Client: My target is a substrate-binding protein-like domain-containing protein from Fodinibius roseus: MTFDAYMGGSIVADHFVEKEYPSVGFIEGPSNKPGAQYRKNGFIDTLKNTSDVKVIWSNKGNYSIESGIKAFNNFEGLSAKPRAIFAADDATAVGFMESARERGYKFPEDIALAGYDDLPICEYHFPKITSVRTNFNKLANVVFNVLEEQSNEHITHERGLVSMLPVELVVRQSS

My starting minibinder is: SRRERRRRRLERYAAVADPILEELLNVLNEMDLSDDVKERIVRRILRQAISKLKARGIDIDEEEVMNVLMRAYERVRRR

Where does it sit?

Consultant: Its first two helices cover a largely hydrophobic target helix, from F136 to S151, and the loop between them reaches target Y63, D117 and L119. All structures and binding outcomes here are computed by a model, not measured.

Client: Round 1 makes the binder substitutions Y13F, A15L, D32S and V68E. What happens?

Consultant: Y13 touches target L147 and Q150 and hydrogen-bonds to S151, D32 touches target Y63, and the others lack steady contacts. The variant is a better predicted binder and becomes the current lead. F13 packs against the same residues, L15 grazes target Q150, and S32 adds a hydrogen bond to target D89. Removing negative charge near D89 may help.

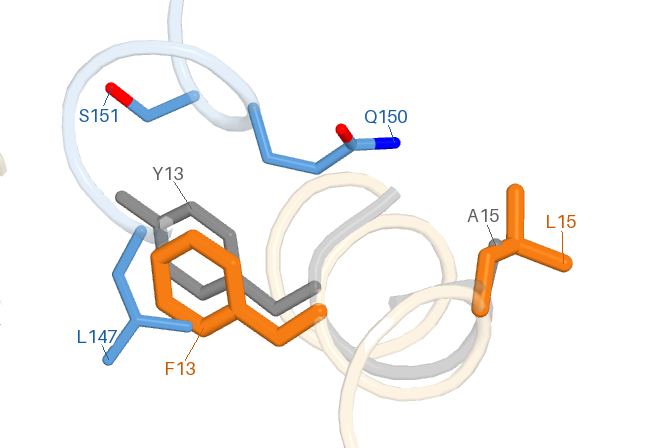
Y13F and A15L, with old side chains gray, new ones orange, and target L147, Q150 and S151 blue. Dashes in these pictures mark polar contacts in a single prediction; the text follows the consensus of the predictions, so the two can differ.

Client: Round 2 tries F13V, E23D, N29F and I45S.

Consultant: F13 covers target L147, E23 and N29 bond to target M1 and K33 respectively, and I45 rests on target F136, L139 and A140. By the model, binding is far less likely. No reliable pose emerges, perhaps because shrinking F13 and I45 removes hydrophobic packing.

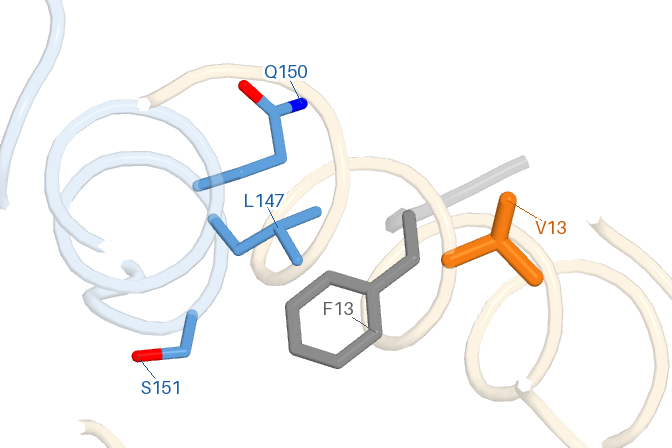
F13V, overlaid on the earlier pose, beside target L147, Q150 and S151.

Client: What about R12H, L28I and Q48L in round 3?

Consultant: R12 bonds to the target backbone at Q150 and S151, L28 touches target F136, and Q48 bonds to target N137. This is a far poorer predicted binder. Its placement is uncertain; histidine may lack arginine's reach.

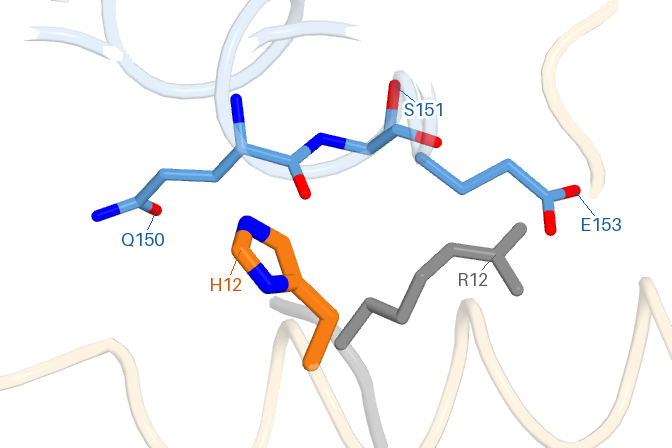
R12H near target Q150, S151 and E153.

Client: Round 4 pairs L46V with L53A.

Consultant: L46 grazes target V143, while L53 lies against target F144, L147 and E148. A much weaker binder is expected. The model cannot place it confidently, plausibly because smaller side chains leave a hydrophobic gap.

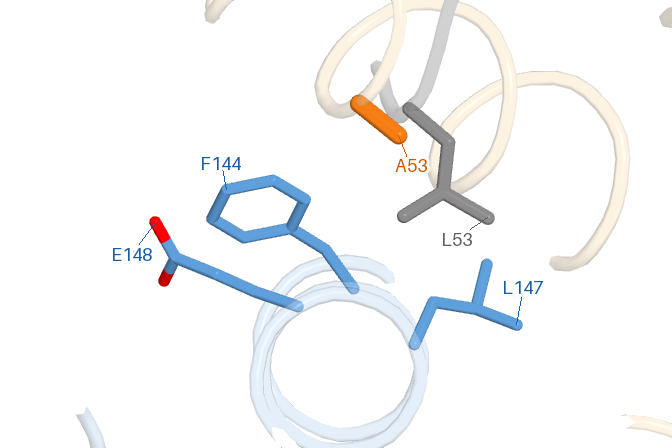
L53A beside target F144, L147 and E148.

Client: And round 5, with R12Q, L28I, L33H and I45Y?

Consultant: R12 bonds to target Q150, L28 and I45 share target F136, and L33 touches target L119. The model rates binding far less likely and finds no dependable pose. Tyrosine may crowd the space isoleucine fills.

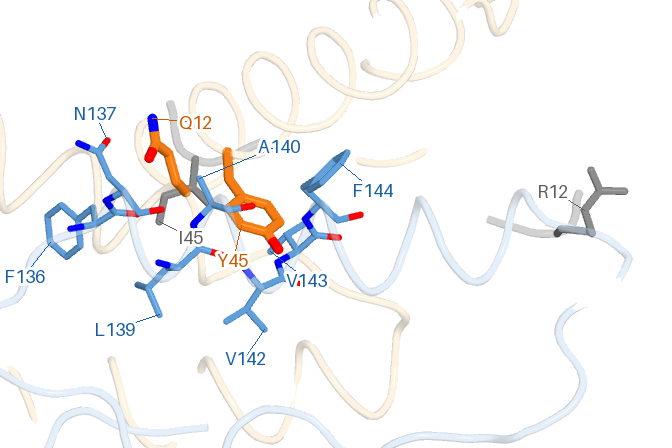
I45Y and R12Q, overlaid on the earlier pose, with target F136, L139 and A140.

Client: Round 6 brings L21A and E23M.

Consultant: L21 has no steady contact; E23 touches target M1 and L161, bonding to M1's backbone. The result is expected to be a stronger binder and becomes the current lead. M23 meets target M1, L139 and V142, nonpolar surroundings that probably suit methionine better than glutamate. A21 stays out of the interface.

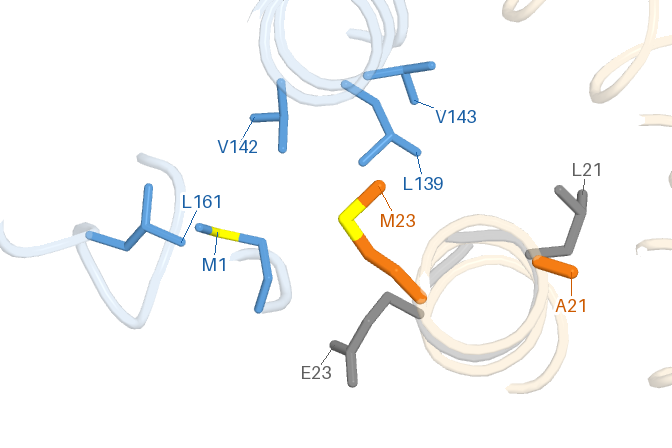
E23M and L21A with target M1, L139 and V142.

Client: How do F13M and M31L fare in round 7?

Consultant: F13 contacts target L147, Q150 and S151, and M31 spans target D117 and F136. The pair gives a far poorer predicted binder. M13 keeps only L147 and L31 only F136, suggesting that shape matters as well as hydrophobicity.

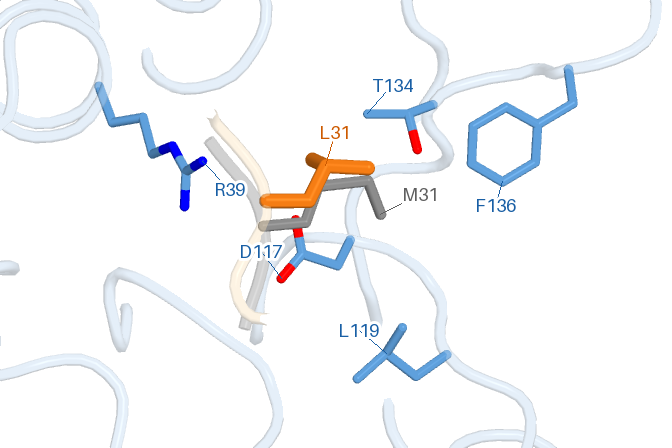
M31L near target D117 and F136.

Client: Round 8 has M23K, M31K and A49S.

Consultant: M23 touches target L139, M31 target F136, and A49 target V143 and F144. Binding is much less likely, by the model. There is no trustworthy pose; burying lysine charges against nonpolar surfaces is a plausible cause.

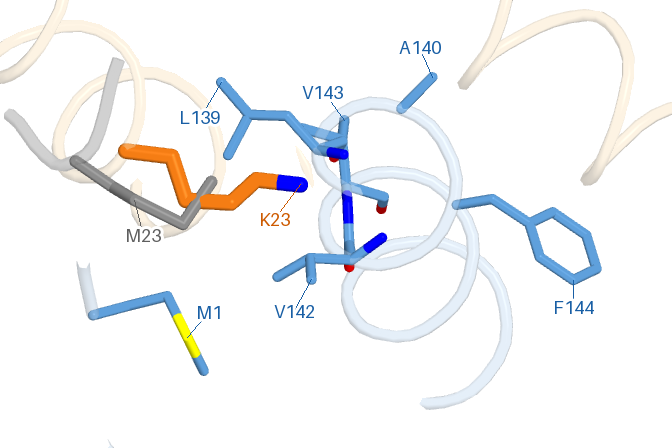
M23K, overlaid on the earlier pose, near target M1, L139 and V142.

Client: What of V16K, E30N, S32Q and R56K in round 9?

Consultant: V16 touches target V146, E30 bonds to target G35 and R39, S32 to target Y63, and R56 meets target F144 and E148. A weaker binder is expected. N30 and Q32 lose the backbone bonds to G35 and Y63, and K56 keeps the E148 salt bridge but leaves F144. Any of these could contribute.

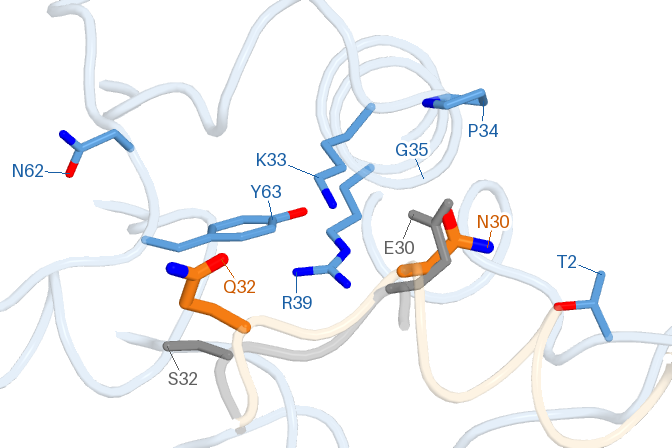
E30N and S32Q near target G35, R39 and Y63.

Client: Round 10 combines L28W, S32R, L33I and I45V.

Consultant: L28 and I45 contact target F136, S32 target Y63, and L33 target L119. This is a much poorer predicted binder. W28 and R32 keep those partners, but I33 loses L119 and V45 loses F136, probably loosening the fit.

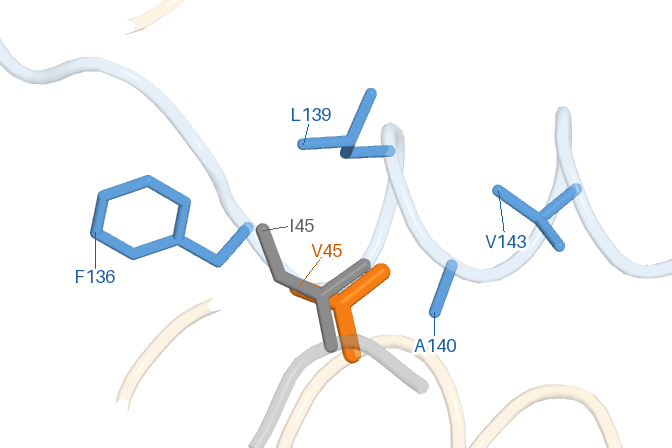
I45V beside target F136, L139 and A140.

Client: And E30Q with I45V, in round 11?

Consultant: E30 bonds to target G35's backbone, and I45 reaches target F136. The model makes this far less likely to bind. Q30 only brushes the target and V45 again misses F136; either loss could be responsible.

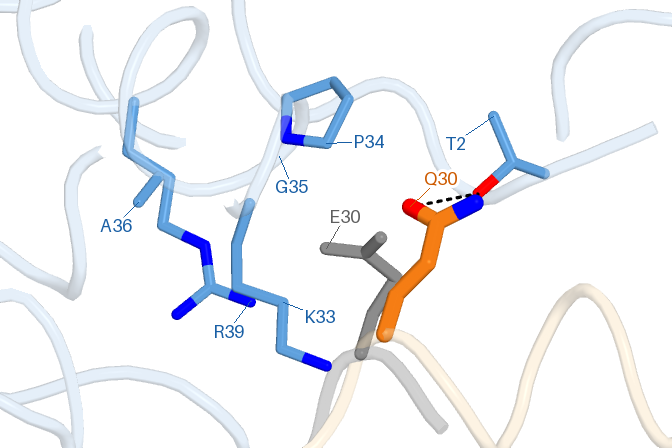
E30Q near target K33, G35 and R39.

Client: Round 12 tries F13L, Q48L and I58V.

Consultant: F13 covers target L147, Q48 bonds to target N137, and I58 touches target E148. Predicted binding is about unchanged, so the current lead stays. L13 skims L147, L48 touches only target A140, and V58 grazes target S151. The contacts do not explain this tolerance.

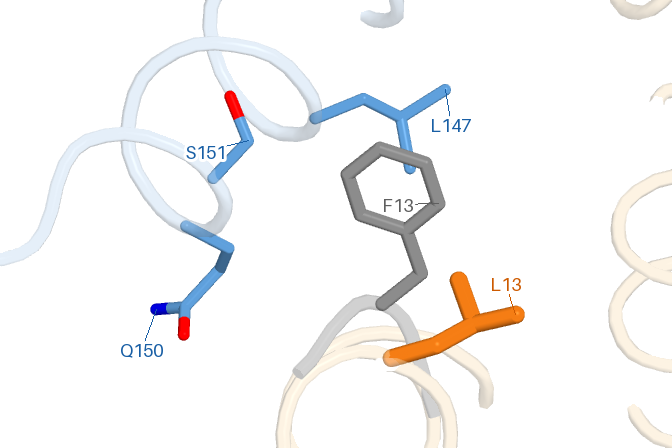
F13L beside target L147, Q150 and S151.

Client: What about F13Y, E30S, I45V and L53N in round 13?

Consultant: F13 and L53 share target L147, E30 bonds to target G35, and I45 meets target F136. A far weaker binder is expected. Y13 regains its bond to target S151, but S30 loses G35, V45 loses F136, and N53 keeps only target F144, losses that likely outweigh it.

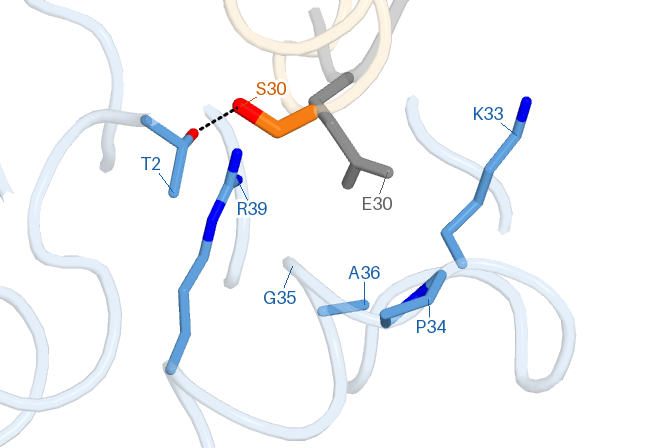
E30S near target K33, G35 and R39.

Client: Round 14 pairs E30Y with L33E.

Consultant: E30 bonds to target G35, and L33 rests on target L119. The variant is a far poorer predicted binder. Y30 trades that bond for packing around target P34 and Y38, while E33 sits near target D117, where like charges probably repel.

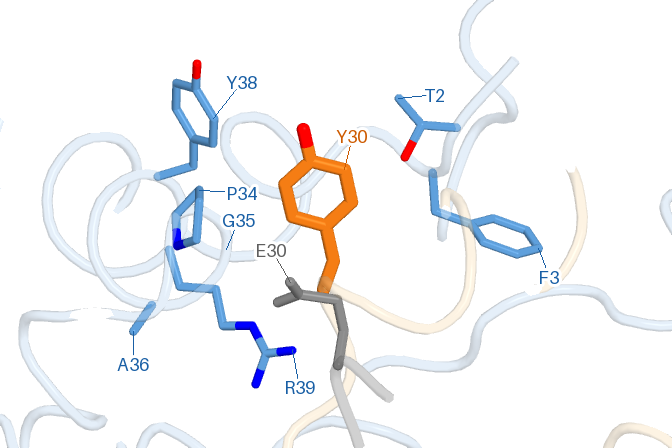
E30Y beside target P34, G35 and Y38.

Client: And round 15, with R12Q, E30D and K52Y?

Consultant: The original residues hydrogen-bond to target Q150, G35 and N141, respectively. By the model, binding becomes much less likely. The pose is unresolved; the shorter Q12 and D30 may fail to reach the target backbone.

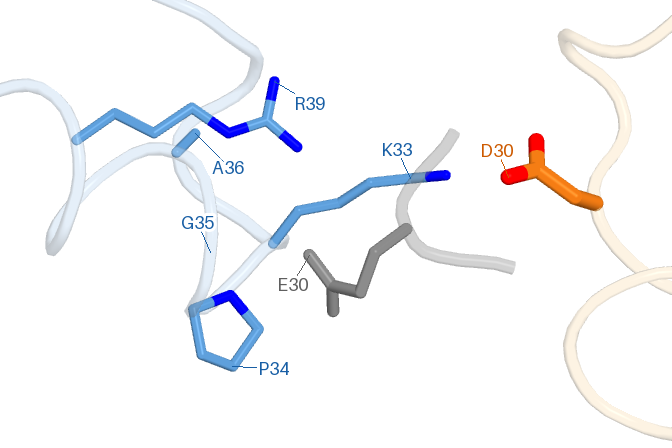
E30D, overlaid on the earlier pose, near target G35 and R39.

Client: Round 16 makes A49S and K52G.

Consultant: Both positions touch target F144, and K52 bonds to target N141. An about equally strong binder is expected, and the current lead stays. G52 loses that bond, while S49 adds one to target A140's backbone, possibly compensating.

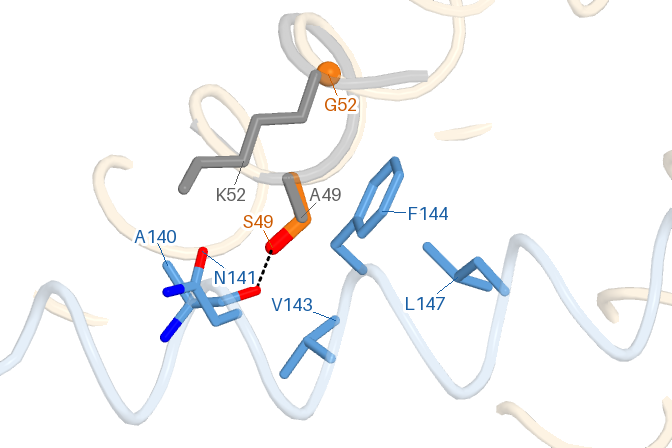
A49S and K52G beside target A140, N141 and F144.

Client: How about E30K and R56Y in round 17?

Consultant: E30 bonds to target G35, and R56 forms a salt bridge with target E148. This is a much poorer predicted binder, with no convincing pose. Lysine may be repelled by target K33 and R39, and tyrosine cannot form the salt bridge.

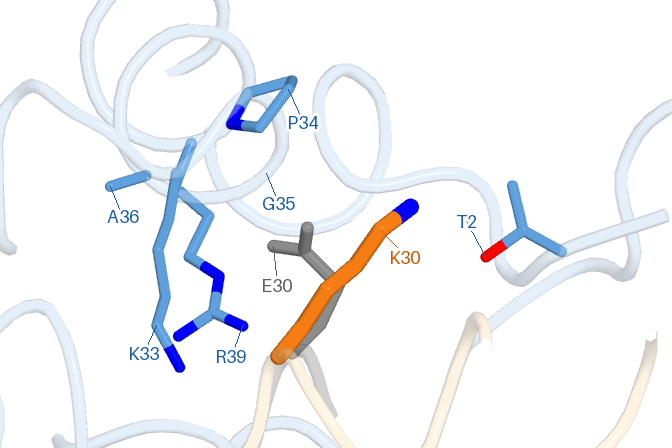
E30K, overlaid on the earlier pose, near target K33, G35 and R39.

Client: Round 18 combines L28V, V37E and R44Y.

Consultant: L28 touches target F136; V37 and R44 lack steady contacts. The model finds this more likely to bind, and it becomes the current lead. V28 and E37 make no steady contact, but Y44 lies against F136 and hydrogen-bonds to target N137 in place of binder Q48. That dual role may explain the gain.

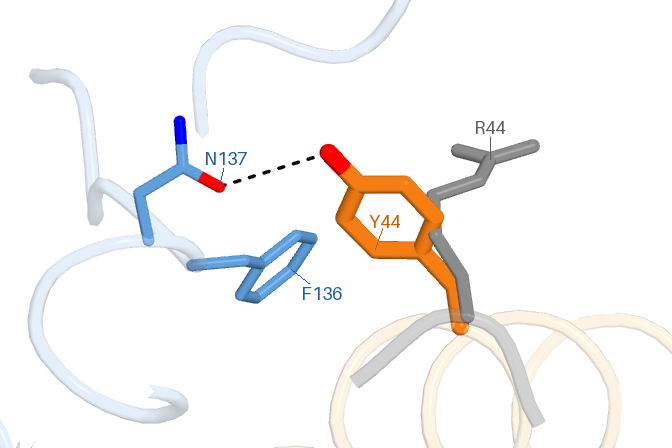
R44Y beside target F136 and N137.

Client: Which design is best overall?

Consultant: That one, a far better predicted binder than the start, carrying Y13F, A15L, L21A, E23M, L28V, D32S, V37E, R44Y and V68E: SRRERRRRRLERFALVADPIAEMLLNVVNEMSLSDDEKERIVRYILRQAISKLKARGIDIDEEEVMNELMRAYERVRRR

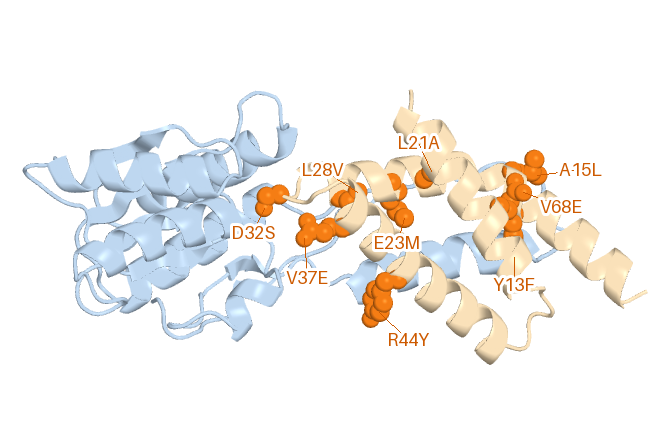
The final complex, with the target pale blue, the binder pale orange and substituted side chains as orange spheres.

Client: So what does this target want?

Consultant: The predictions favor hydrophobic cover along the target helix, from binder F13, I20, M23, I45 and L53, with M31 and Y44 around target F136 and L33 on target L119. At the edges, they favor a long arginine at binder position 12, a small neutral serine at 32, and glutamate at 30, whose charge probably suits the helix start at target G35.

They disfavor replacing binder R12, E30 or I45, shrinking L53, putting lysines at 23 and 31, or placing an acid near target D117. Binder positions 48, 49, 52 and 58 look more tolerant. Since substitutions always come in groups, each single-position preference remains an inference.